# Side-chain changes in a minibinder against a Castellaniella DUF6471 protein

The target was a DUF6471 domain-containing protein from Castellaniella, possibly a single domain of it. Its site was mostly helical, combining nonpolar side chains with arginines, lysines and glutamates.

Target sequence: MKLDTSPVRQSEMLAVVRPYVRGLIRKAMRERGVTYEELAVRLETYGIRTSENTLIQKVNRMEFSGHFLMVCLKALDVEAVDLRELDVIQTVRAKRLRVLG

Starting 94-residue minibinder: SEEDVKEYVKLIKEAYKLYNAGMGPGEDEKMKEILEKLKETLPKLNEEDKKKVRKELAKIYSLEELATIFYLIKDFSGDEKLVDFMADVMAVKL

Predicted starting complex, target first:
Amino acid sequence: MKLDTSPVRQSEMLAVVRPYVRGLIRKAMRERGVTYEELAVRLETYGIRTSENTLIQKVNRMEFSGHFLMVCLKALDVEAVDLRELDVIQTVRAKRLRVLG
Amino acid sequence: SEEDVKEYVKLIKEAYKLYNAGMGPGEDEKMKEILEKLKETLPKLNEEDKKKVRKELAKIYSLEELATIFYLIKDFSGDEKLVDFMADVMAVKL
Repeated sequence: MKLDTSPVRQSEMLAVVRPYVRGLIRKAMRERGVTYEELAVRLETYGIRTSENTLIQKVNRMEFSGHFLMVCLKALDVEAVDLRELDVIQTVRAKRLRVLG
Repeated sequence: SEEDVKEYVKLIKEAYKLYNAGMGPGEDEKMKEILEKLKETLPKLNEEDKKKVRKELAKIYSLEELATIFYLIKDFSGDEKLVDFMADVMAVKL
């Protein structure tokens, strides 16, 4: 039996983290009934001028800064994020070892 | 059965397509309906069926796409068995 002790590649880590972060924004919007048009309006109170289409593209492509993410979550009234959701990396790696065994 | 394998893969594709199309008003209920059908189908899969589903989904989707499916299942269903099985699928890619 061969155990896989190789480190997780950065690209593999980012492949999981990107969908998590996008889901964070989308879930917050869905739960609060906030559209991208309304989010753009809220972001103006934080000094960020943007449009509905720009936000849709940034969220879909995951192409924004960490501080932009923080302001989006603040504008959506998100009080906390559960970083334990990223434990899926360790879970999937453990399952790979079991599946390969 | 082979029919159950095809049904599961089809439902995953429908959920992913709906999620990527941008969830418009009222589409939350459509997503929940798809995920309820997945919950009904999963227990019909024996271990050979599950292996076929994992292999097929890993062939169709990249790791990032599989992770997208993982989080959409978690967000819209939260069913532990669906989430756990999707993690098994992701493990094929690592």

Binder helix 4 lay across target A15, V16, P19 and Y20, while helix 5 met target V88, V92 and K95. All structures were computed, and every effect described rests on a model's rating of the predicted interface rather than on measurement. Each step changed binder residues in the reference, meaning the best design up to that point.

## Step 1: A91->G

A91->G greatly reduced predicted binding. The helix 5 alanine had rested against target K95 and R96, and the variant could not be placed reliably. Glycine both removes a methyl group and loosens helices, either of which may have been responsible.

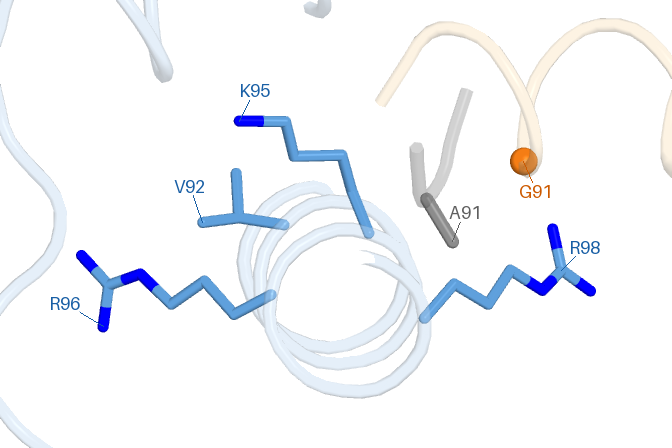
Binder A91->G is shown with the old side chain in gray, the new in orange, and target V92, K95, R96 and R98 in blue. Throughout, dashed lines are the polar contacts of just the one model drawn; the discussion ignores those that don't recur across predictions.

## Step 2: M90->V

The calculation disfavored M90->V. Methionine in helix 5 had spanned target V88 and V92, whereas valine reached only V92, which binder A91 now also touched. A shorter, beta-branched residue probably suited this helical position less well.

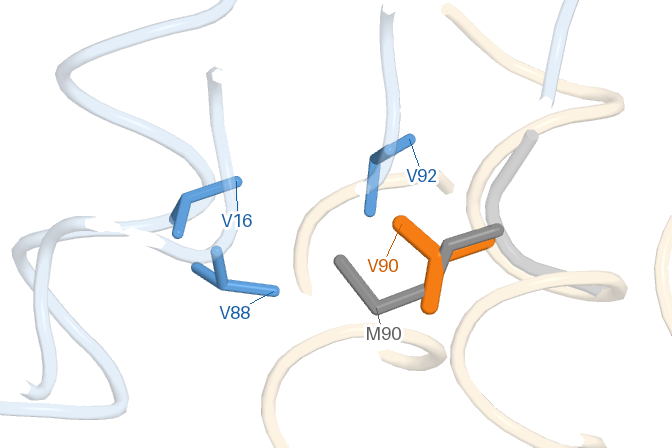
Binder M90->V with target V16, V88 and V92.

## Step 3: D75->W

With D75->W, predicted binding was essentially unchanged. The helix 4 aspartate had only grazed the target, while tryptophan lay against target Y20, G23, K27 and E85. Binder N20 gained hydrogen bonds and binder M90 left target V88, but the broader contact brought no net benefit.

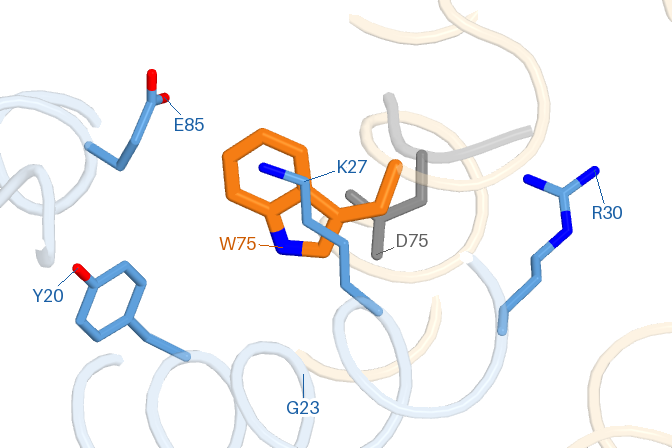
Binder D75->W with target Y20, G23, K27, R30 and E85.

## Step 4: A67->N

A67->N was neither favored nor disfavored. Asparagine kept this helix 4 position against target V16 and P19 and added A15, suggesting room for a modestly larger side chain. Binder M90 again lost target V88, so that contact appeared dispensable.

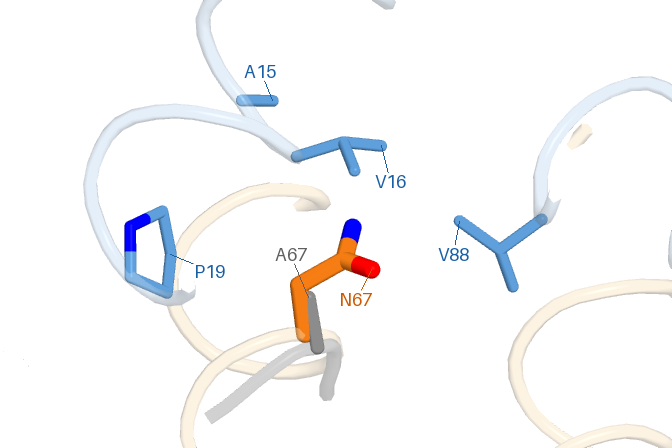
Binder A67->N with target A15, V16, P19 and V88.

## Step 5: E64->D, F70->S, Y71->L and L94->Y

The design carrying E64->D, F70->S, Y71->L and L94->Y was expected to be a much weaker binder. No dependable complex emerged. The original helix 4 residues had covered target A15, P19, Y20 and V88, and the terminal leucine had met target E12, V92 and R96. Disrupted packing was a plausible cause, though no single change could be blamed.

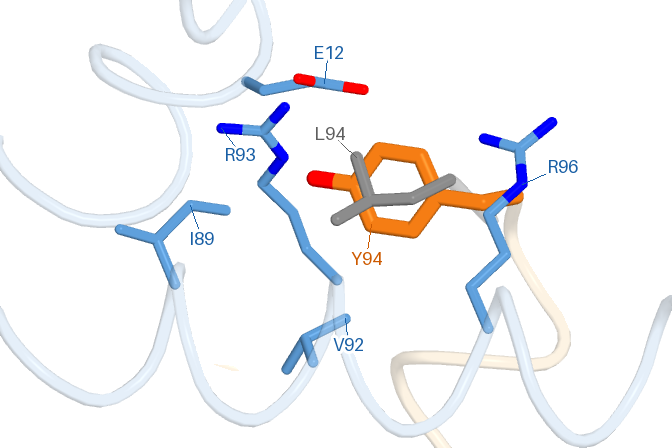
Binder L94->Y with target E12, I89, V92, R93 and R96.

## Step 6: A91->R

A91->R left predicted binding about level. Arginine traded alanine's packing against target K95 and R96 for contact with V92 and hydrogen bonds to the V92 and K95 backbone. Unlike glycine, both residues favor helices, which may explain the tolerance.

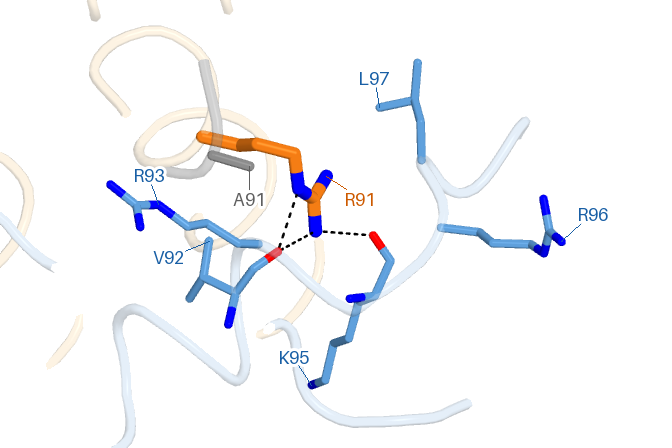
Binder A91->R with target V92, K95 and R96.

## Step 7: E64->G, A67->R, T68->Y and L94->H

Together, E64->G, A67->R, T68->Y and L94->H were strongly disfavored. The helix 4 positions had contacted target A15, V16 and P19, with threonine hydrogen-bonding to target R22, but the variant's placement was uncertain. A helical glycine, crowding by larger residues or loss of the terminal leucine could each have contributed.

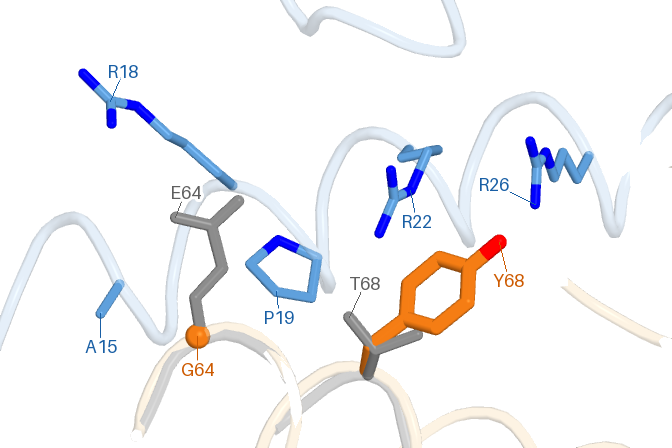
Binder T68->Y and E64->G, laid onto the earlier design's pose, with target A15, R18, P19, R22 and R26.

## Step 8: E64->D and D75->T

Predicted binding fell with E64->D and D75->T. The shorter acid kept target A15 but no longer reached P19, while threonine settled against target K27. Lost reach at binder position 64 was a reasonable explanation, although the changes were not separated.

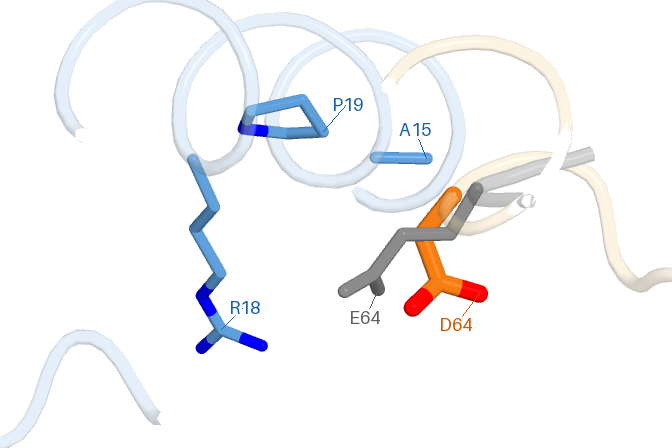
Binder E64->D with target A15, R18 and P19.

## Step 9: M23->A

M23->A improved predicted binding, and this variant replaced the starting design as the reference. The loop methionine had made no lasting contact, and alanine only brushed target R26 and Y36. Nearby, binder Y19 gained packing against target R22, and binder N20 hydrogen-bonded to target R22 and N60. A smaller residue may have let the loop settle, but the same neighboring contacts had appeared without benefit in step 3.

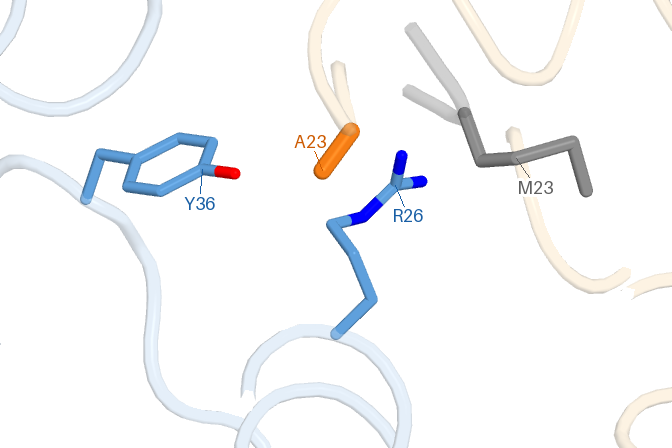
Binder M23->A with target R26 and Y36.

## Step 10: A67->R

A67->R alone was expected to give a far weaker binder. Arginine still touched target V16 and P19, but the binder shifted: its L63 left target E12, its F70 left target V88, and its E64 lost a salt bridge to target R18. The long, charged side chain apparently could not fit without displacing its neighbors.

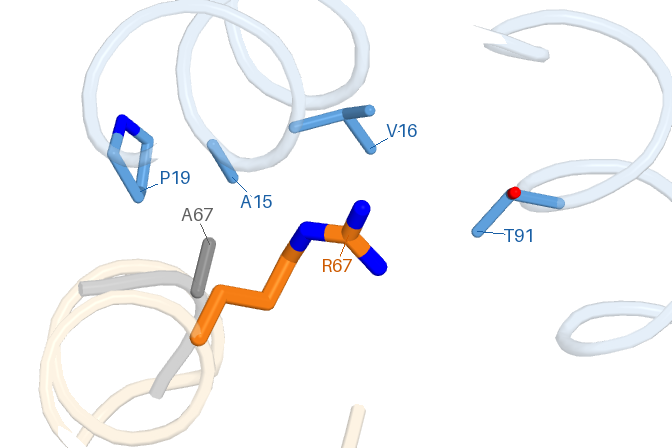
Binder A67->R with target A15, V16, P19 and T91.

## Step 11: A87->L

The calculation was indifferent to A87->L, which was not kept. Both residues lay against target K95 from helix 5, so the added nonpolar bulk found no new partner.

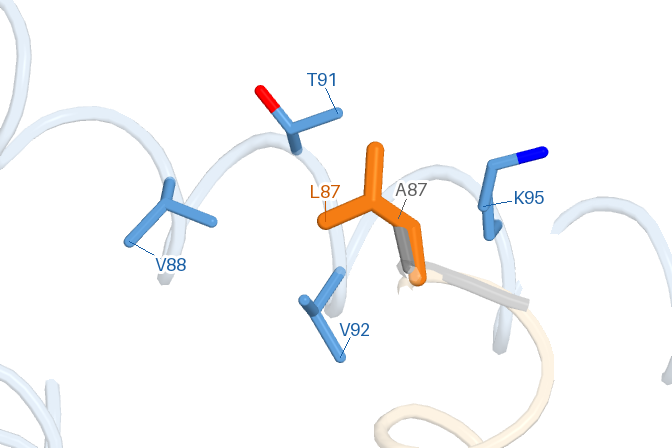
Binder A87->L with target V88, T91, V92 and K95.

## Step 12: G22->A, D28->V, A67->P and Y71->E

Combining G22->A, D28->V, A67->P and Y71->E sharply reduced predicted binding. The model found no trustworthy arrangement. Binder G22 had skimmed target Y36 and I56, and binder D28 had paired with target R30. Proline may have distorted helix 4, and glutamate probably replaced the ring against target P19 and Y20 poorly, but neither effect was isolated.

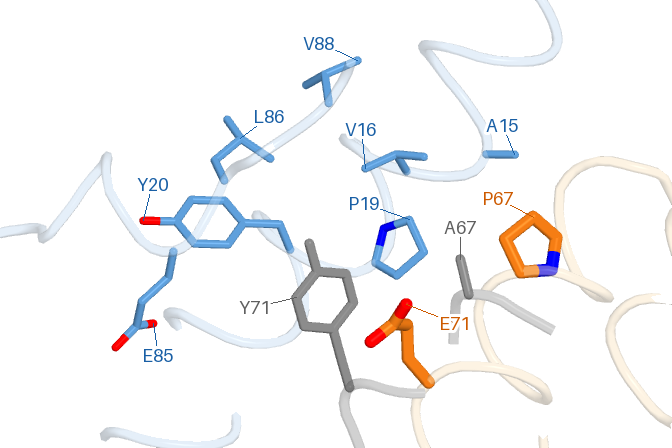
Binder Y71->E and A67->P with target V16, P19, Y20 and E85.

## Step 13: E64->K and K74->Y

The pair E64->K and K74->Y was disfavored by the calculation. At binder position 64, a salt bridge to target R18 gave way to neighboring positive charges. Tyrosine at 74 hydrogen-bonded to target E85 in place of another salt bridge. Poorer charge pairing along helix 4 was the likely cost.

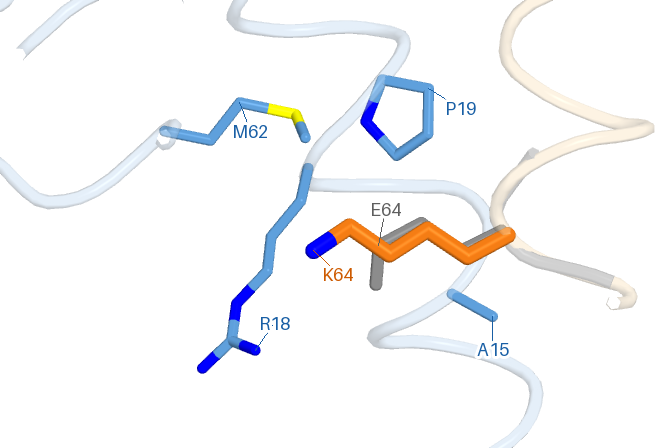
Binder E64->K with target A15, R18, P19 and M62.

## Step 14: F70->M, Y71->F, F76->Y and A87->L

The design carrying F70->M, Y71->F, F76->Y and A87->L was expected to be a stronger binder and became the reference. Binder M70 and Y76 kept contact with target V88 and R30, respectively. Binder F71 gave up a hydrogen bond to the target E85 backbone but added target V16 to P19 and Y20. Binder L87 now reached target V88 and V92 as well as K95. Since that leucine had been neutral alone, the gain presumably came from the other changes or from their joint fit on this nonpolar surface.

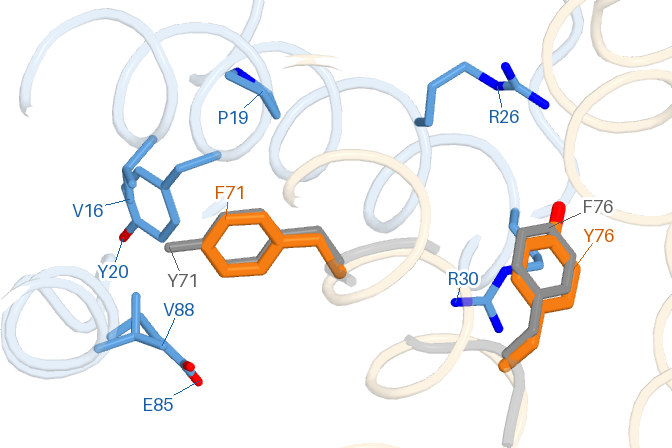
Binder Y71->F and F76->Y with target V16, P19, Y20, R30 and E85.

## Step 15: A23->M, D28->E, D75->N and Y76->E

Predicted binding was reduced by A23->M, D28->E, D75->N and Y76->E. Binder E28 and N75 stayed in contact with target R30, and binder E76 added a salt bridge to it. However, the restored methionine no longer brushed target Y36, and binder E27 lost its salt bridge to target R26. Reversing step 9 may account for part of the decline.

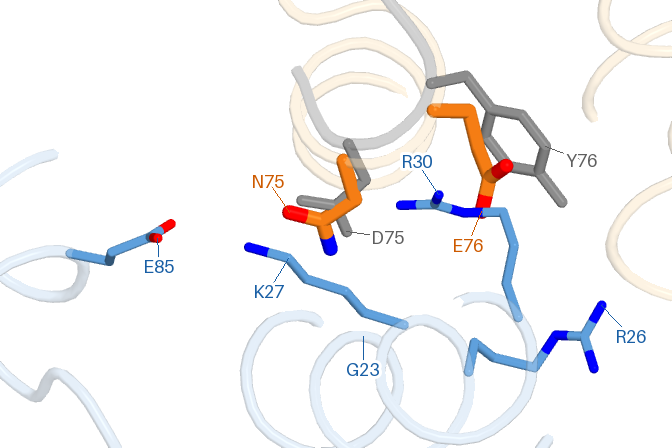
Binder D75->N and Y76->E with target R26, K27 and R30.

## Step 16: Y19->F and D88->K

A weaker binder was expected from Y19->F with D88->K. Phenylalanine preserved the helix 1 contacts with target R22 and R26. Lysine forfeited the helix 5 salt bridge to target K95, and binder M70 and L87 both left target V88. The contacts pointed toward the charge reversal, though it was not tested alone.

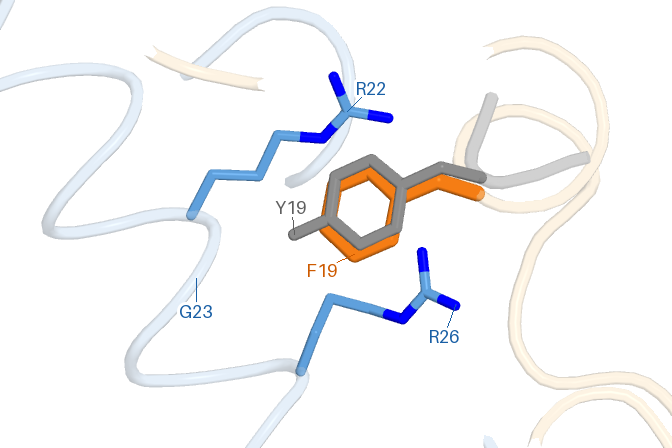
Binder Y19->F with target R22, G23 and R26.

## Step 17: A67->L and L87->Y

The calculation disfavored A67->L with L87->Y. Leucine exchanged target P19 for A15, V16 and V88, and tyrosine added target T91. Meanwhile, binder M70 lost target V88 and binder F71 lost target V16, suggesting that the larger residues competed with their neighbors for the same surface.

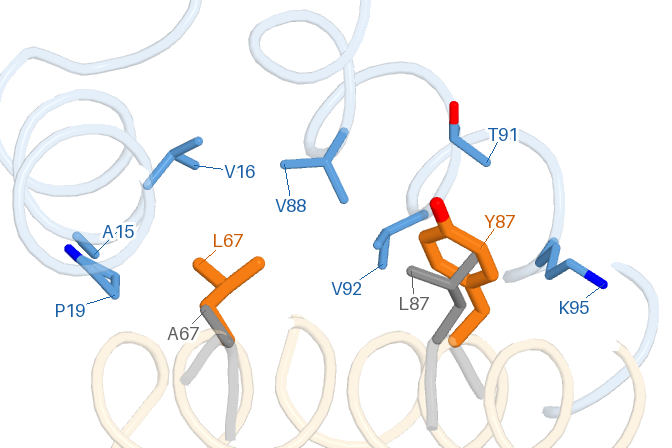
Binder L87->Y and A67->L with target V16, P19, V88, T91 and V92.

## Step 18: G26->E and E27->Y

G26->E with E27->Y was favored by the calculation, and both were kept. Neither new helix 2 residue touched the target consistently. The salt bridge from binder E27 to target R26 disappeared, while binder G22 gained a backbone hydrogen bond to that arginine. The contacts did not clearly explain the gain; replacing glycine may have steadied the helix and adjoining loop.

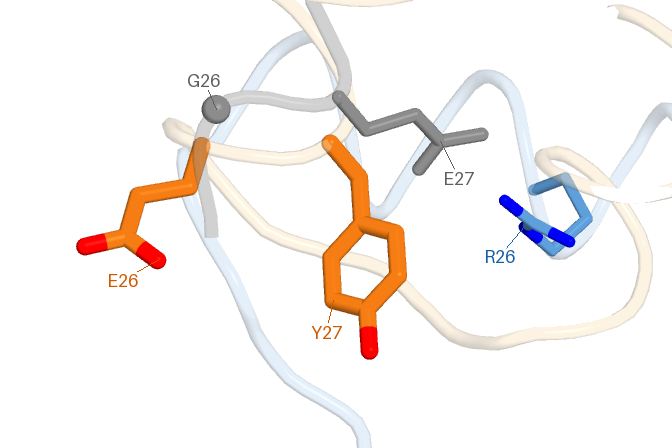
Binder E27->Y and G26->E with target R26.

## The final design and the target's preferences

The best design came from step 18 and carried M23->A, G26->E, E27->Y, F70->M, Y71->F, F76->Y and A87->L. Its interface was confidently modelled, and it was expected to be a much stronger binder than the start.

Final sequence: SEEDVKEYVKLIKEAYKLYNAGAGPEYDEKMKEILEKLKETLPKLNEEDKKKVRKELAKIYSLEELATIMFLIKDYSGDEKLVDFMLDVMAVKL

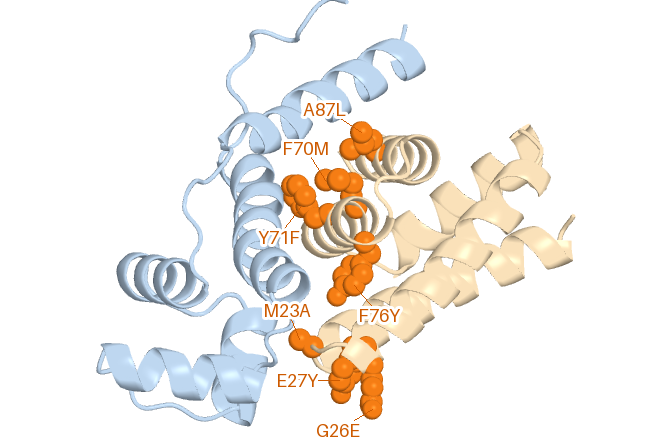
The whole final complex is shown with the target in pale blue, the binder in pale orange, and side chains differing from the start as orange spheres.

The predictions favored a fitted nonpolar center, with binder L63, A67 and F71 covering the target surface from A15 to Y20, and binder M70, L87, M90 and L94 covering the patch around target V88 and V92. Binder position 67 suited a compact side chain, and position 91 a helix-forming one. Around this center, the favored designs kept complementary charges: binder E64 with target R18, binder K74 with target E85, and binder D84 and D88 with target K95. At the edge, binder Y19, N20 and G22 engaged target R22, R26 and N60, and alanine was preferred to methionine at binder position 23.

The clearest things to avoid in the binder were arginine at 67, glycine at 91 and, less severely, valine at 90. Combinations that shortened or reversed the acid at 64, reversed the charge at 88, or removed the aromatic ring at 71 were also disfavored. Extra contact alone did not reliably improve predicted binding, particularly when a larger side chain displaced its neighbors.